Editing a minibinder against a Nealsonbacteria peptidoglycan recognition protein

The target is a peptidoglycan recognition protein family domain-containing protein from Candidatus Nealsonbacteria, possibly just one domain of it: MKKIVFFLTPLLLVSSGEMKDRKNTEVLIIHHSDTEEGNVEAFRRFHKDEYGWPDVGYHFVVTNGKGGEDGQIQIGRSLEKIGAHAKARGRNSNSVGICLVGENQFTEKQIQNCFILVAFLCHKYGFEPSEKTVQRHHEKCPGPGLDLQYIIENAKWYKEEYF

The starting binder is an 85-residue helical miniprotein: MRTREEIVDAFFRYFGDPERLEAAERALESIRRNTGIPDDLRRLLREFLRAVRSGDREAAEALFEDDDVEMYLILLFAQAIAEEQ

Modelled complex:
């Protein structure tokens, strides 16, 4: 079923002043959307309309070809702001939230671009990819089929090779 | 947190290769079409890539004053690398 999305391109030149600055980055948290398809604008609208949030809760969304190009990294909430992706775990204030569109399976490009993004963010924030610094949201998110160790090991290799 | 200079260094180290830089330029045009990057921001990203091509580090660092430039450069980096690998 095809939904007509409003293509309003208002240049929202004003960000909400209600989001607090994120002053500390210690961990990158991997999520799934738990949907077959999606993109950052759909999640932004959902979070704003259903939760009343000032912006989407994730900092990055990696699409899967259904709602955005396969492996495309889309920018969510400003990286300089505290996210809304790990509130129940108390980890919003010290983390970057990365959401892969999907349920329990992800494309090769999604995984590849995810570990490249992880490598770059680890370089940016000055820490090594590890189980301490790159984490699941929880045991069911991003799902049991996502191989977190594979992402960590490839991000280490990528960071060493290119950063 | 890494400094702006260190982030620019990473970009110059990787995209100093002409083939990689050309891939980044192609990716920028592709990303613009799909992500809706504003035209003025796309112009700044092109200026950044030109600075890398010419070795003009001061120009590249000046463009990092804009936080949006940094975020879109992360997108460009990941996309260009994935397409070359």
């Amino acid at each position: 079923m095809k939904k007509i999305v409003f293509f309003l391109t208002p240049l929202l030149l004003v960000s909400s002043g209600e989001m607090k600055d994120r002053k500390n980055t210690e961990v990158l948290i991997i999520h799934h959307s738990d949907t077959e398809e999606g993109n950052v604008e759909a999640f932004r609208r959902f979070h704003k309309d259903e939760y009343g949030w000032p912006d989407v809760g994730y900092h990055f969304v990696v699409t899967n070809g259904k709602g955005g190009e396969d492996g495309q990294i889309q920018i969510g909430r400003s990286l300089e702001k505290i996210g809304a992706h790990a509130k129940a775990r108390g980890r919003n204030s010290n983390s970057v939230g990365i959401c892969l569109v999907g349920e329990n399976q992800f494309t090769e490009k999604q995984i590849q671009n995810c570990f490249i993004l992880v490598a770059f963010l680890c370089h940016k924030y000055g820490f090594e990819p590890s189980e301490k610094t790159v984490q699941r949201h929880h045991e069911k998110c991003p799902g049991p089929g996502l191989d977190l160790q594979y992402i960590i090991e490839n991000a280490k290799w990528y960071k060493e090779e290119y950063f | 947190m890494r400094t702006r200079e260190e982030i620019v260094d990473a970009f110059f180290r990787y995209f100093g290769d002409p083939e990689r830089l050309e891939a980044a330029e192609r990716a920028l045009e592709s990303i613009r079409r799909n992500t809706g990057i504003p035209d003025d921001l796309r112009r700044l990203l092109r200026e950044f890539l030109r600075a890398v091509r010419s070795g003009d580090r001061e120009a590249a660092e000046a463009l990092f004053e804009d936080d949006d430039v940094e975020m879109y450069l992360i997108l460009l980096f990941a996309q260009a690398i994935a397409e070359e690998q």

The site on the target spans strand residues Phe60 and Gln72 to Ile75, nearby loops carrying Glu69 and Arg77 to Glu80, a helical stretch from Gln112 to Tyr125, and an aromatic cluster of Tyr158, Tyr162 and Phe163. Every complex here is a computed model, and every binding outcome is a prediction, not a measurement.

Each round edits the current lead, the best binder so far. At first that is the starting design, which has no reliable modelled position on the target.

How does a Tyr72 to Phe variant stack up against the current lead on predicted binding? It falls behind and is dropped. The edit removes a hydroxyl from the binder's fifth helix, but neither version docks convincingly, so contacts cannot explain the difference.

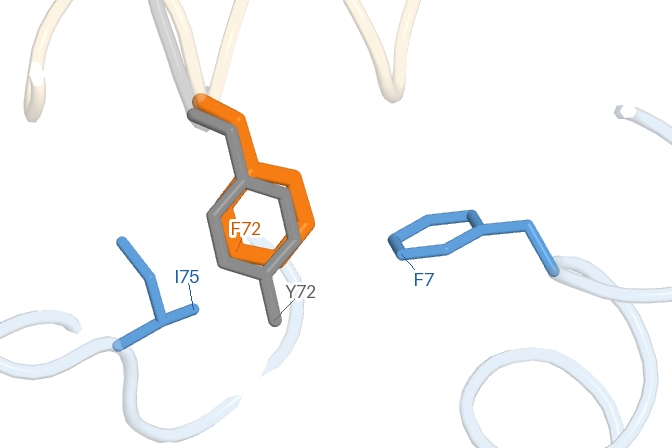
Tyr72 to Phe, with the old side chain gray, the new one orange, and target residues Phe7 and Ile75 blue. Throughout, dashed lines are the polar contacts of just the one model drawn; the discussion ignores those that don't recur across predictions.

True or false: an Asp67 to Asn variant is predicted to bind less tightly than the current lead. True, and it is set aside. Removing this negative charge from helix 5 leaves the placement uncertain, with no dependable contacts to interpret.

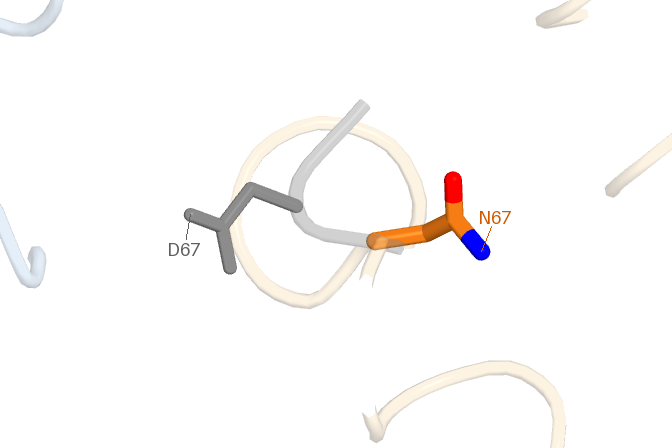
Asp67 to Asn, with the old binder laid onto the new pose and no target residue close enough to draw.

Are Phe11 to Asp and Ile74 to Phe, together, favourable or unfavourable for predicted binding? Unfavourable, so neither stays. Helix 1 trades a ring for a charge and helix 5 gains bulk, but the binder still finds no settled position, and the effects cannot be separated.

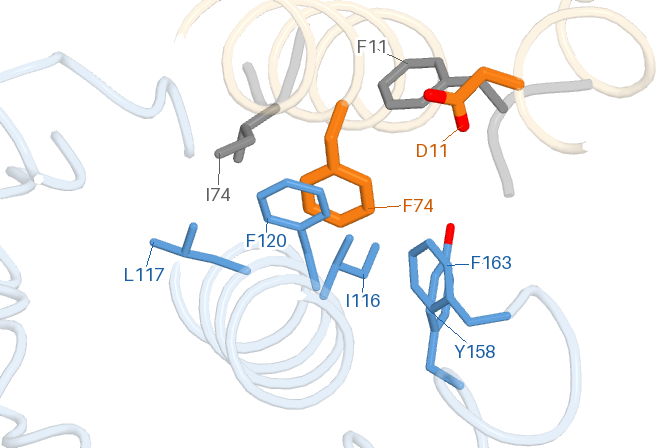
Ile74 to Phe and Phe11 to Asp, with target Ile116, Leu117, Phe120, Tyr158 and Phe163.

Is a variant with Glu70 to Asp and Ile74 to Asp expected to bind worse than the current lead? Yes, and the starting design stays. Aspartate favours helices less than either residue it replaces, which may matter, but again there is no trustworthy interface to inspect.

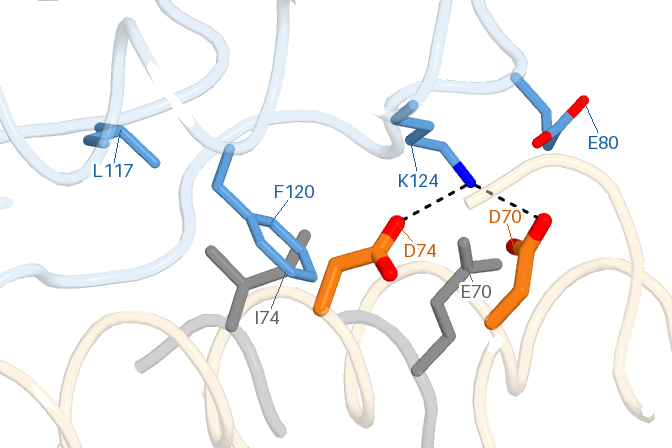
Ile74 to Asp and Glu70 to Asp, with target Glu80, Leu117, Phe120 and Lys124.

Where does a variant with Ile7 to Gln and Thr35 to Gln stand against the current lead? Far ahead in predicted binding, and it becomes the lead. The binder now docks in a defined way. Gln7, in helix 1, rests against target Lys124. Gln35, in helix 2, lies against target Gln74 and hydrogen bonds to the backbone of target Ile73 and Ile75. A long side chain ending in an amide suits an exposed strand backbone, although this round cannot divide the credit.

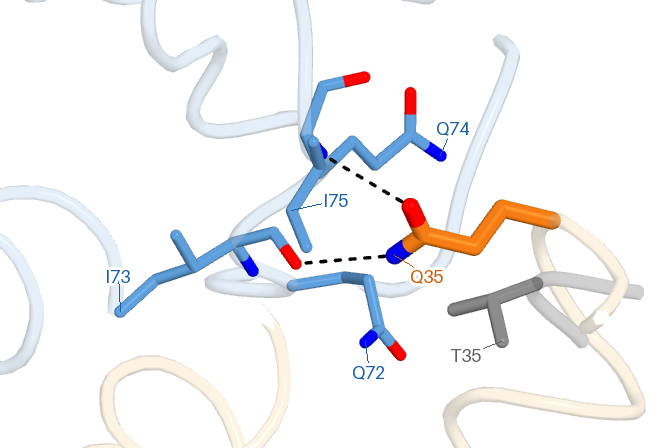
Thr35 to Gln, with target Gln72, Ile73, Gln74 and Ile75.

True or false: Tyr14 to Leu weakens predicted binding. False; it is roughly equal, and the lead keeps tyrosine. Either side chain in this helix 1 position touches target Tyr162. The binder shifts, gaining contact with target Phe120 and Phe163 while its N-terminus loses contacts with target Lys124 and Tyr125. These changes may cancel.

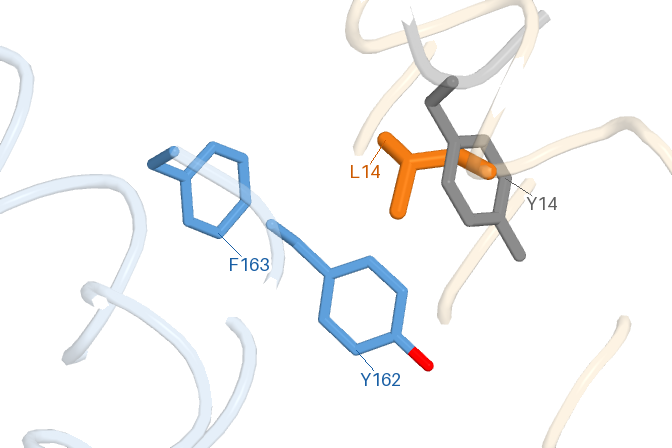
Tyr14 to Leu, with target Tyr162 and Phe163.

Is Gln35 to Lys favourable or unfavourable for modelled binding? Strongly unfavourable, so glutamine stays. Its bonds to the backbone of target Ile73 and Ile75 are gone, as is any reliable docking. Lysine has the reach, but its charged tip only donates hydrogen bonds, whereas an amide also accepts them, which probably suits this strand better.

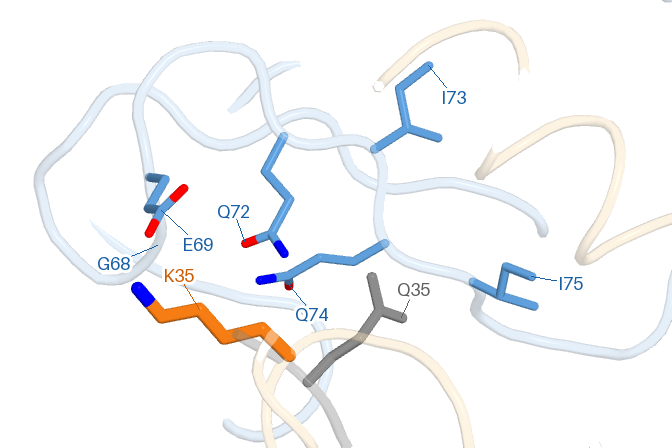
Gln35 to Lys, with target Glu69 and Gln72 through Ile75.

Is a variant with Met1 to Gly, Glu6 to Gln and Phe77 to Trp predicted to bind worse than the current lead? Yes, and all three are dropped. Gly1 loses methionine's contact with target Tyr125, and Gln6 loses a faint one with target His123. In helix 5, Trp77 meets target Tyr162 instead of lying against target Phe120 and Phe163. The binder's Arg2 and Gln7 also lose contacts with target Lys124. A loosened N-terminus or an oversized ring could be responsible.

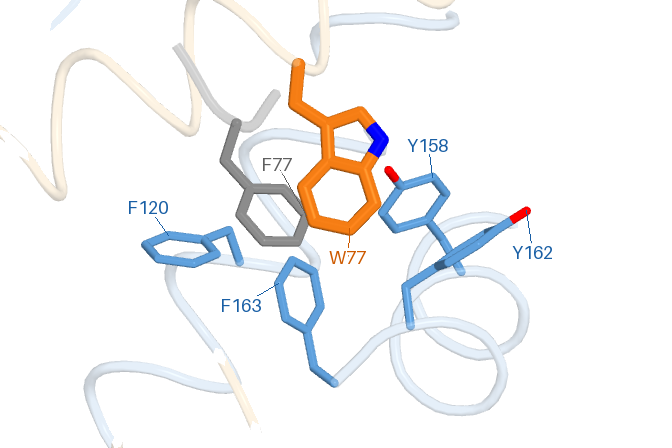
Phe77 to Trp, with target Phe120, Tyr158, Tyr162 and Phe163.

How does a variant with Phe11 to Tyr and Asn34 to Asp compare with the current lead? It is predicted to fall far behind and is discarded. Phe11 sits against target Phe120, which Tyr11 only grazes. Asn34, in helix 2, hydrogen bonds to target Glu69, whereas Asp34 holds no steady contact, plausibly because the two acids repel. The neighbouring Gln35 loses its strand bonds too. Either edit may contribute.

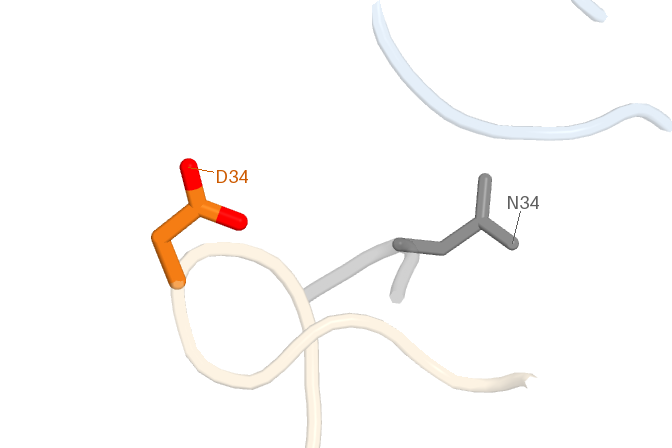
Asn34 to Asp, with the old binder laid onto the new pose and no target residue close enough to draw.

True or false: combining Arg2 to Tyr, Met71 to Glu and Leu75 to Gln weakens predicted binding. True, by a wide margin, and none is kept. In the lead, Arg2 lies along target His123 and Lys124, while Met71 and Leu75 of helix 5 cover target Phe60, Ile73, Ile75 and Leu79. The variant has no dependable placement. Putting a charge and a polar group on that greasy patch is a likely cost, though no edit is isolated.

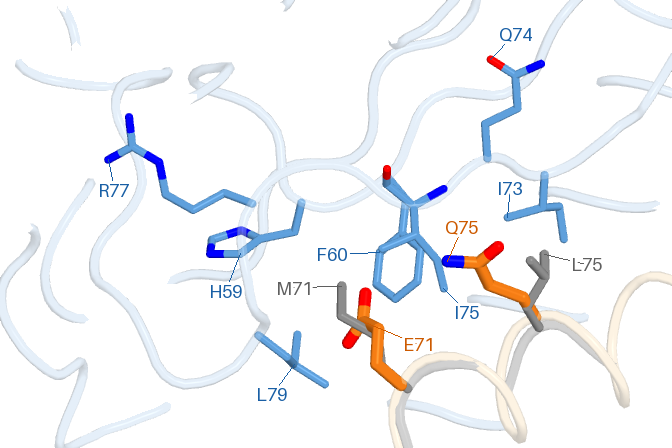
Met71 to Glu and Leu75 to Gln, with the variant laid onto the earlier design's pose, near target Phe60, Ile73, Ile75 and Leu79.

Is Met71 to Gln favourable or unfavourable for predicted binding? Strongly favourable, and it joins the lead. Glutamine keeps methionine's contacts with target Phe60, Ile75, Ser78 and Leu79, and adds hydrogen bonds to the backbone of target His59, Arg77 and Leu79. The binder's Gln79 also bonds to the backbone of target Ile73. This pocket apparently welcomes a neutral polar tip that pairs with its backbone groups, so polarity at 71 alone is unlikely to explain the previous round.

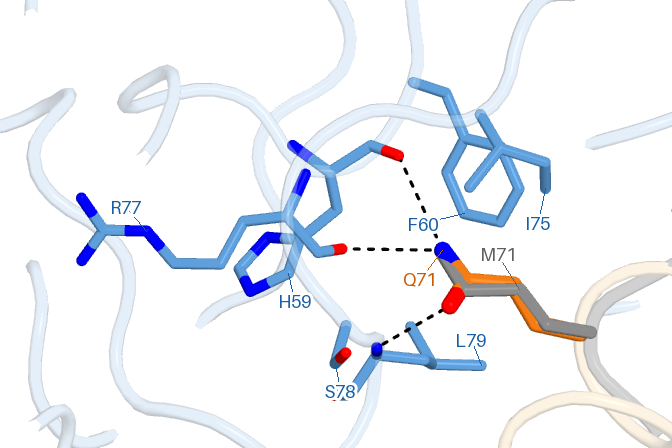
Met71 to Gln, with target His59, Phe60, Ile75, Arg77, Ser78 and Leu79.

Is an Arg2 to Leu variant expected to bind worse than the current lead? Yes, so arginine stays. Leucine preserves the backbone-to-backbone bond with target Lys124 but cannot reproduce arginine's hydrogen bonds to the side chain and backbone of target His123. Their loss seems to outweigh removing a positive charge near target Lys159.

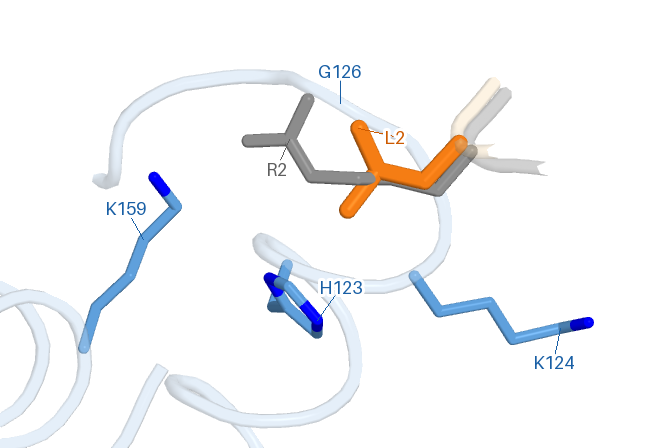
Arg2 to Leu, with target His123, Lys124, Gly126 and Lys159.

How does a Gln35 to Ala variant measure up to the current lead? It trails in predicted binding and is dropped. Alanine still touches target Gln74 but cannot bond to the backbone of target Ile73 and Ile75. Together with the lysine result, this suggests that the amide is what matters.

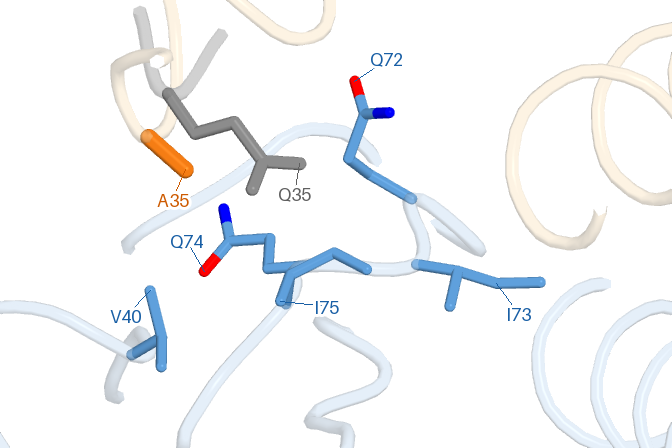
Gln35 to Ala, with target Val40 and Gln72 through Ile75.

True or false: a variant with Tyr14 to Phe, Ser30 to Arg and Ala78 to Val is predicted to bind less tightly than the current lead. False; it is modelled as tighter, and all three carry forward. Phe14 stays against target Tyr162. Arg30, in helix 2, exchanges serine's hydrogen bond to target Gln72 for a salt bridge with target Glu69. In helix 5, Ala78 hardly reaches target Ile73, Ile116 and Leu117, while Val78 nestles against them and target Asn113. Charge pairing and fuller packing could both help.

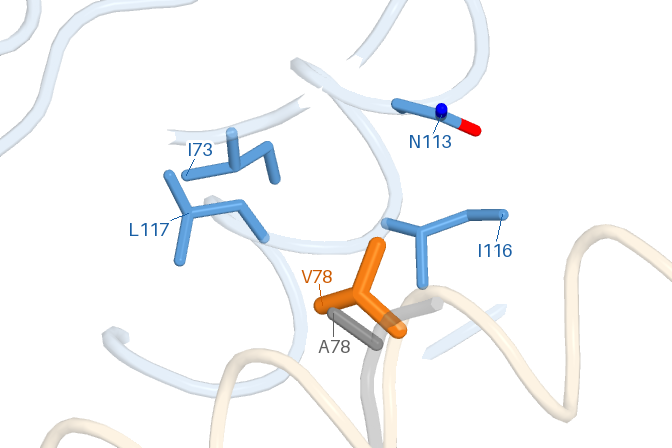
Ala78 to Val, with target Ile73, Asn113, Ile116 and Leu117.

On this new lead, is Arg2 to Leu favourable or unfavourable? Neither; predicted binding looks unchanged, and arginine is retained. Leucine keeps the packing on target His123 and Lys124 and the backbone bond to the latter, losing a bond to the His123 backbone. In this lead, arginine already lacks its bond to the histidine side chain, so there may be less to lose than before.

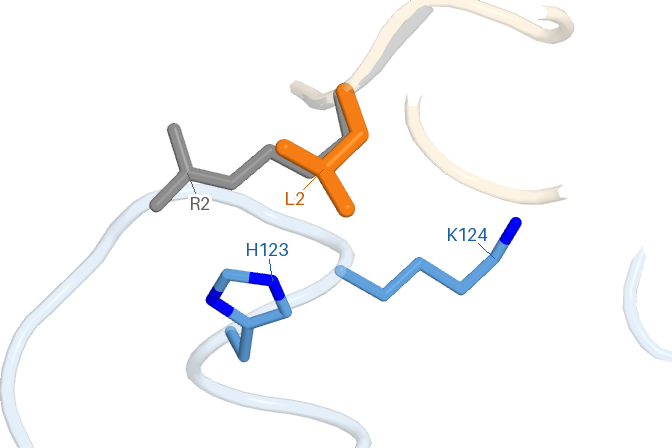
Arg2 to Leu, with target His123 and Lys124.

Is a variant with Asn34 to Thr and Asp66 to Asn predicted to bind worse than the current lead? No, it does better, and both edits are kept. Asn34 bonds to target Glu69 and leans on target Gln72; Thr34 reverses those roles and remains uncharged. Binder loop residue 66 has no steady target contact in either form. The contacts do not clearly explain the gain.

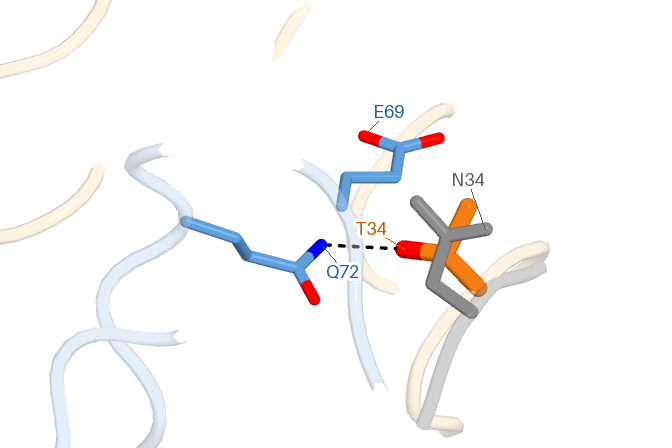
Asn34 to Thr, with target Glu69 and Gln72.

How does a Leu76 to Val variant stack up against the current lead? It comes out ahead in predicted binding and takes over. Neither side chain at this helix 5 position holds a target contact, so the effect is presumably indirect. The binder's Met1 gains contact with target Lys124 and Arg2 regains its bond to the target His123 side chain, while Gln71 loses its bond to target His59 and Asp68 its bond to target Ser78.

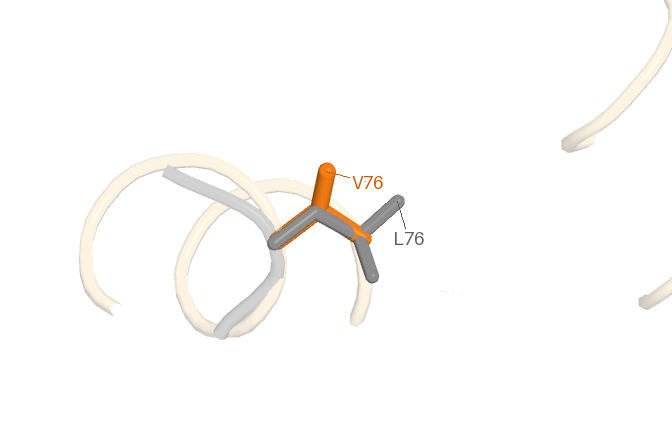
Leu76 to Val, with no target residue close enough to draw.

This variant is the best overall, with a confidently modelled interface and far better predicted binding than the start: MRTREEQVDAFFRFFGDPERLEAAERALERIRRTQGIPDDLRRLLREFLRAVRSGDREAAEALFENDDVEQYLILVFVQAIAEEQ

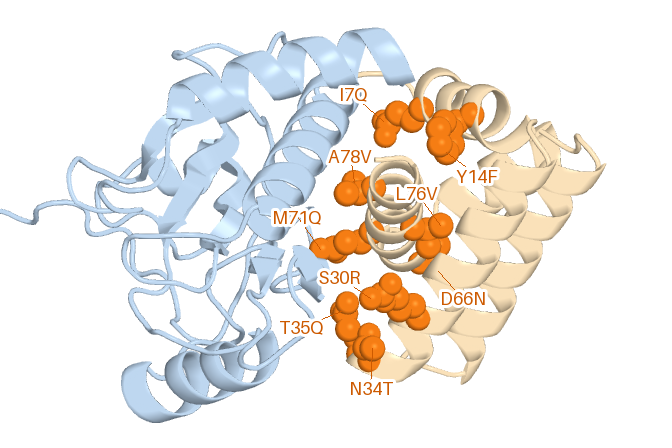
The whole final complex, with the target pale blue, the binder pale orange, and side chains that differ from the start as orange spheres.

For this target, the predictions favour neutral amides that reach exposed backbone: binder Gln35 at the strand around target Ile73, and Gln71 at the loop around target Arg77 and Leu79. These have the clearest single-edit support. Between and beside them, the models favour a hydrophobic face, with binder Leu75 and Val78 covering the target's Ile73 region, Phe11, Ile74 and Phe77 on target Phe120, and Phe14 and Ile81 at the aromatic cluster.

At the rim, the favoured design pairs binder Arg30 with target Glu69, keeps a neutral threonine at 34, and sets Gln7 and Glu70 against target Lys124. Its N-terminus pairs with the target's backbone, while the value of the Arg2 side chain depends on context. Valine is preferred to leucine at 76, away from the interface. The predictions argue against lysine or alanine at 35 and, less certainly because the edits came in groups, against acids at 34 or 71, polar replacements on the hydrophobic face, tryptophan at 77 and glycine at 1.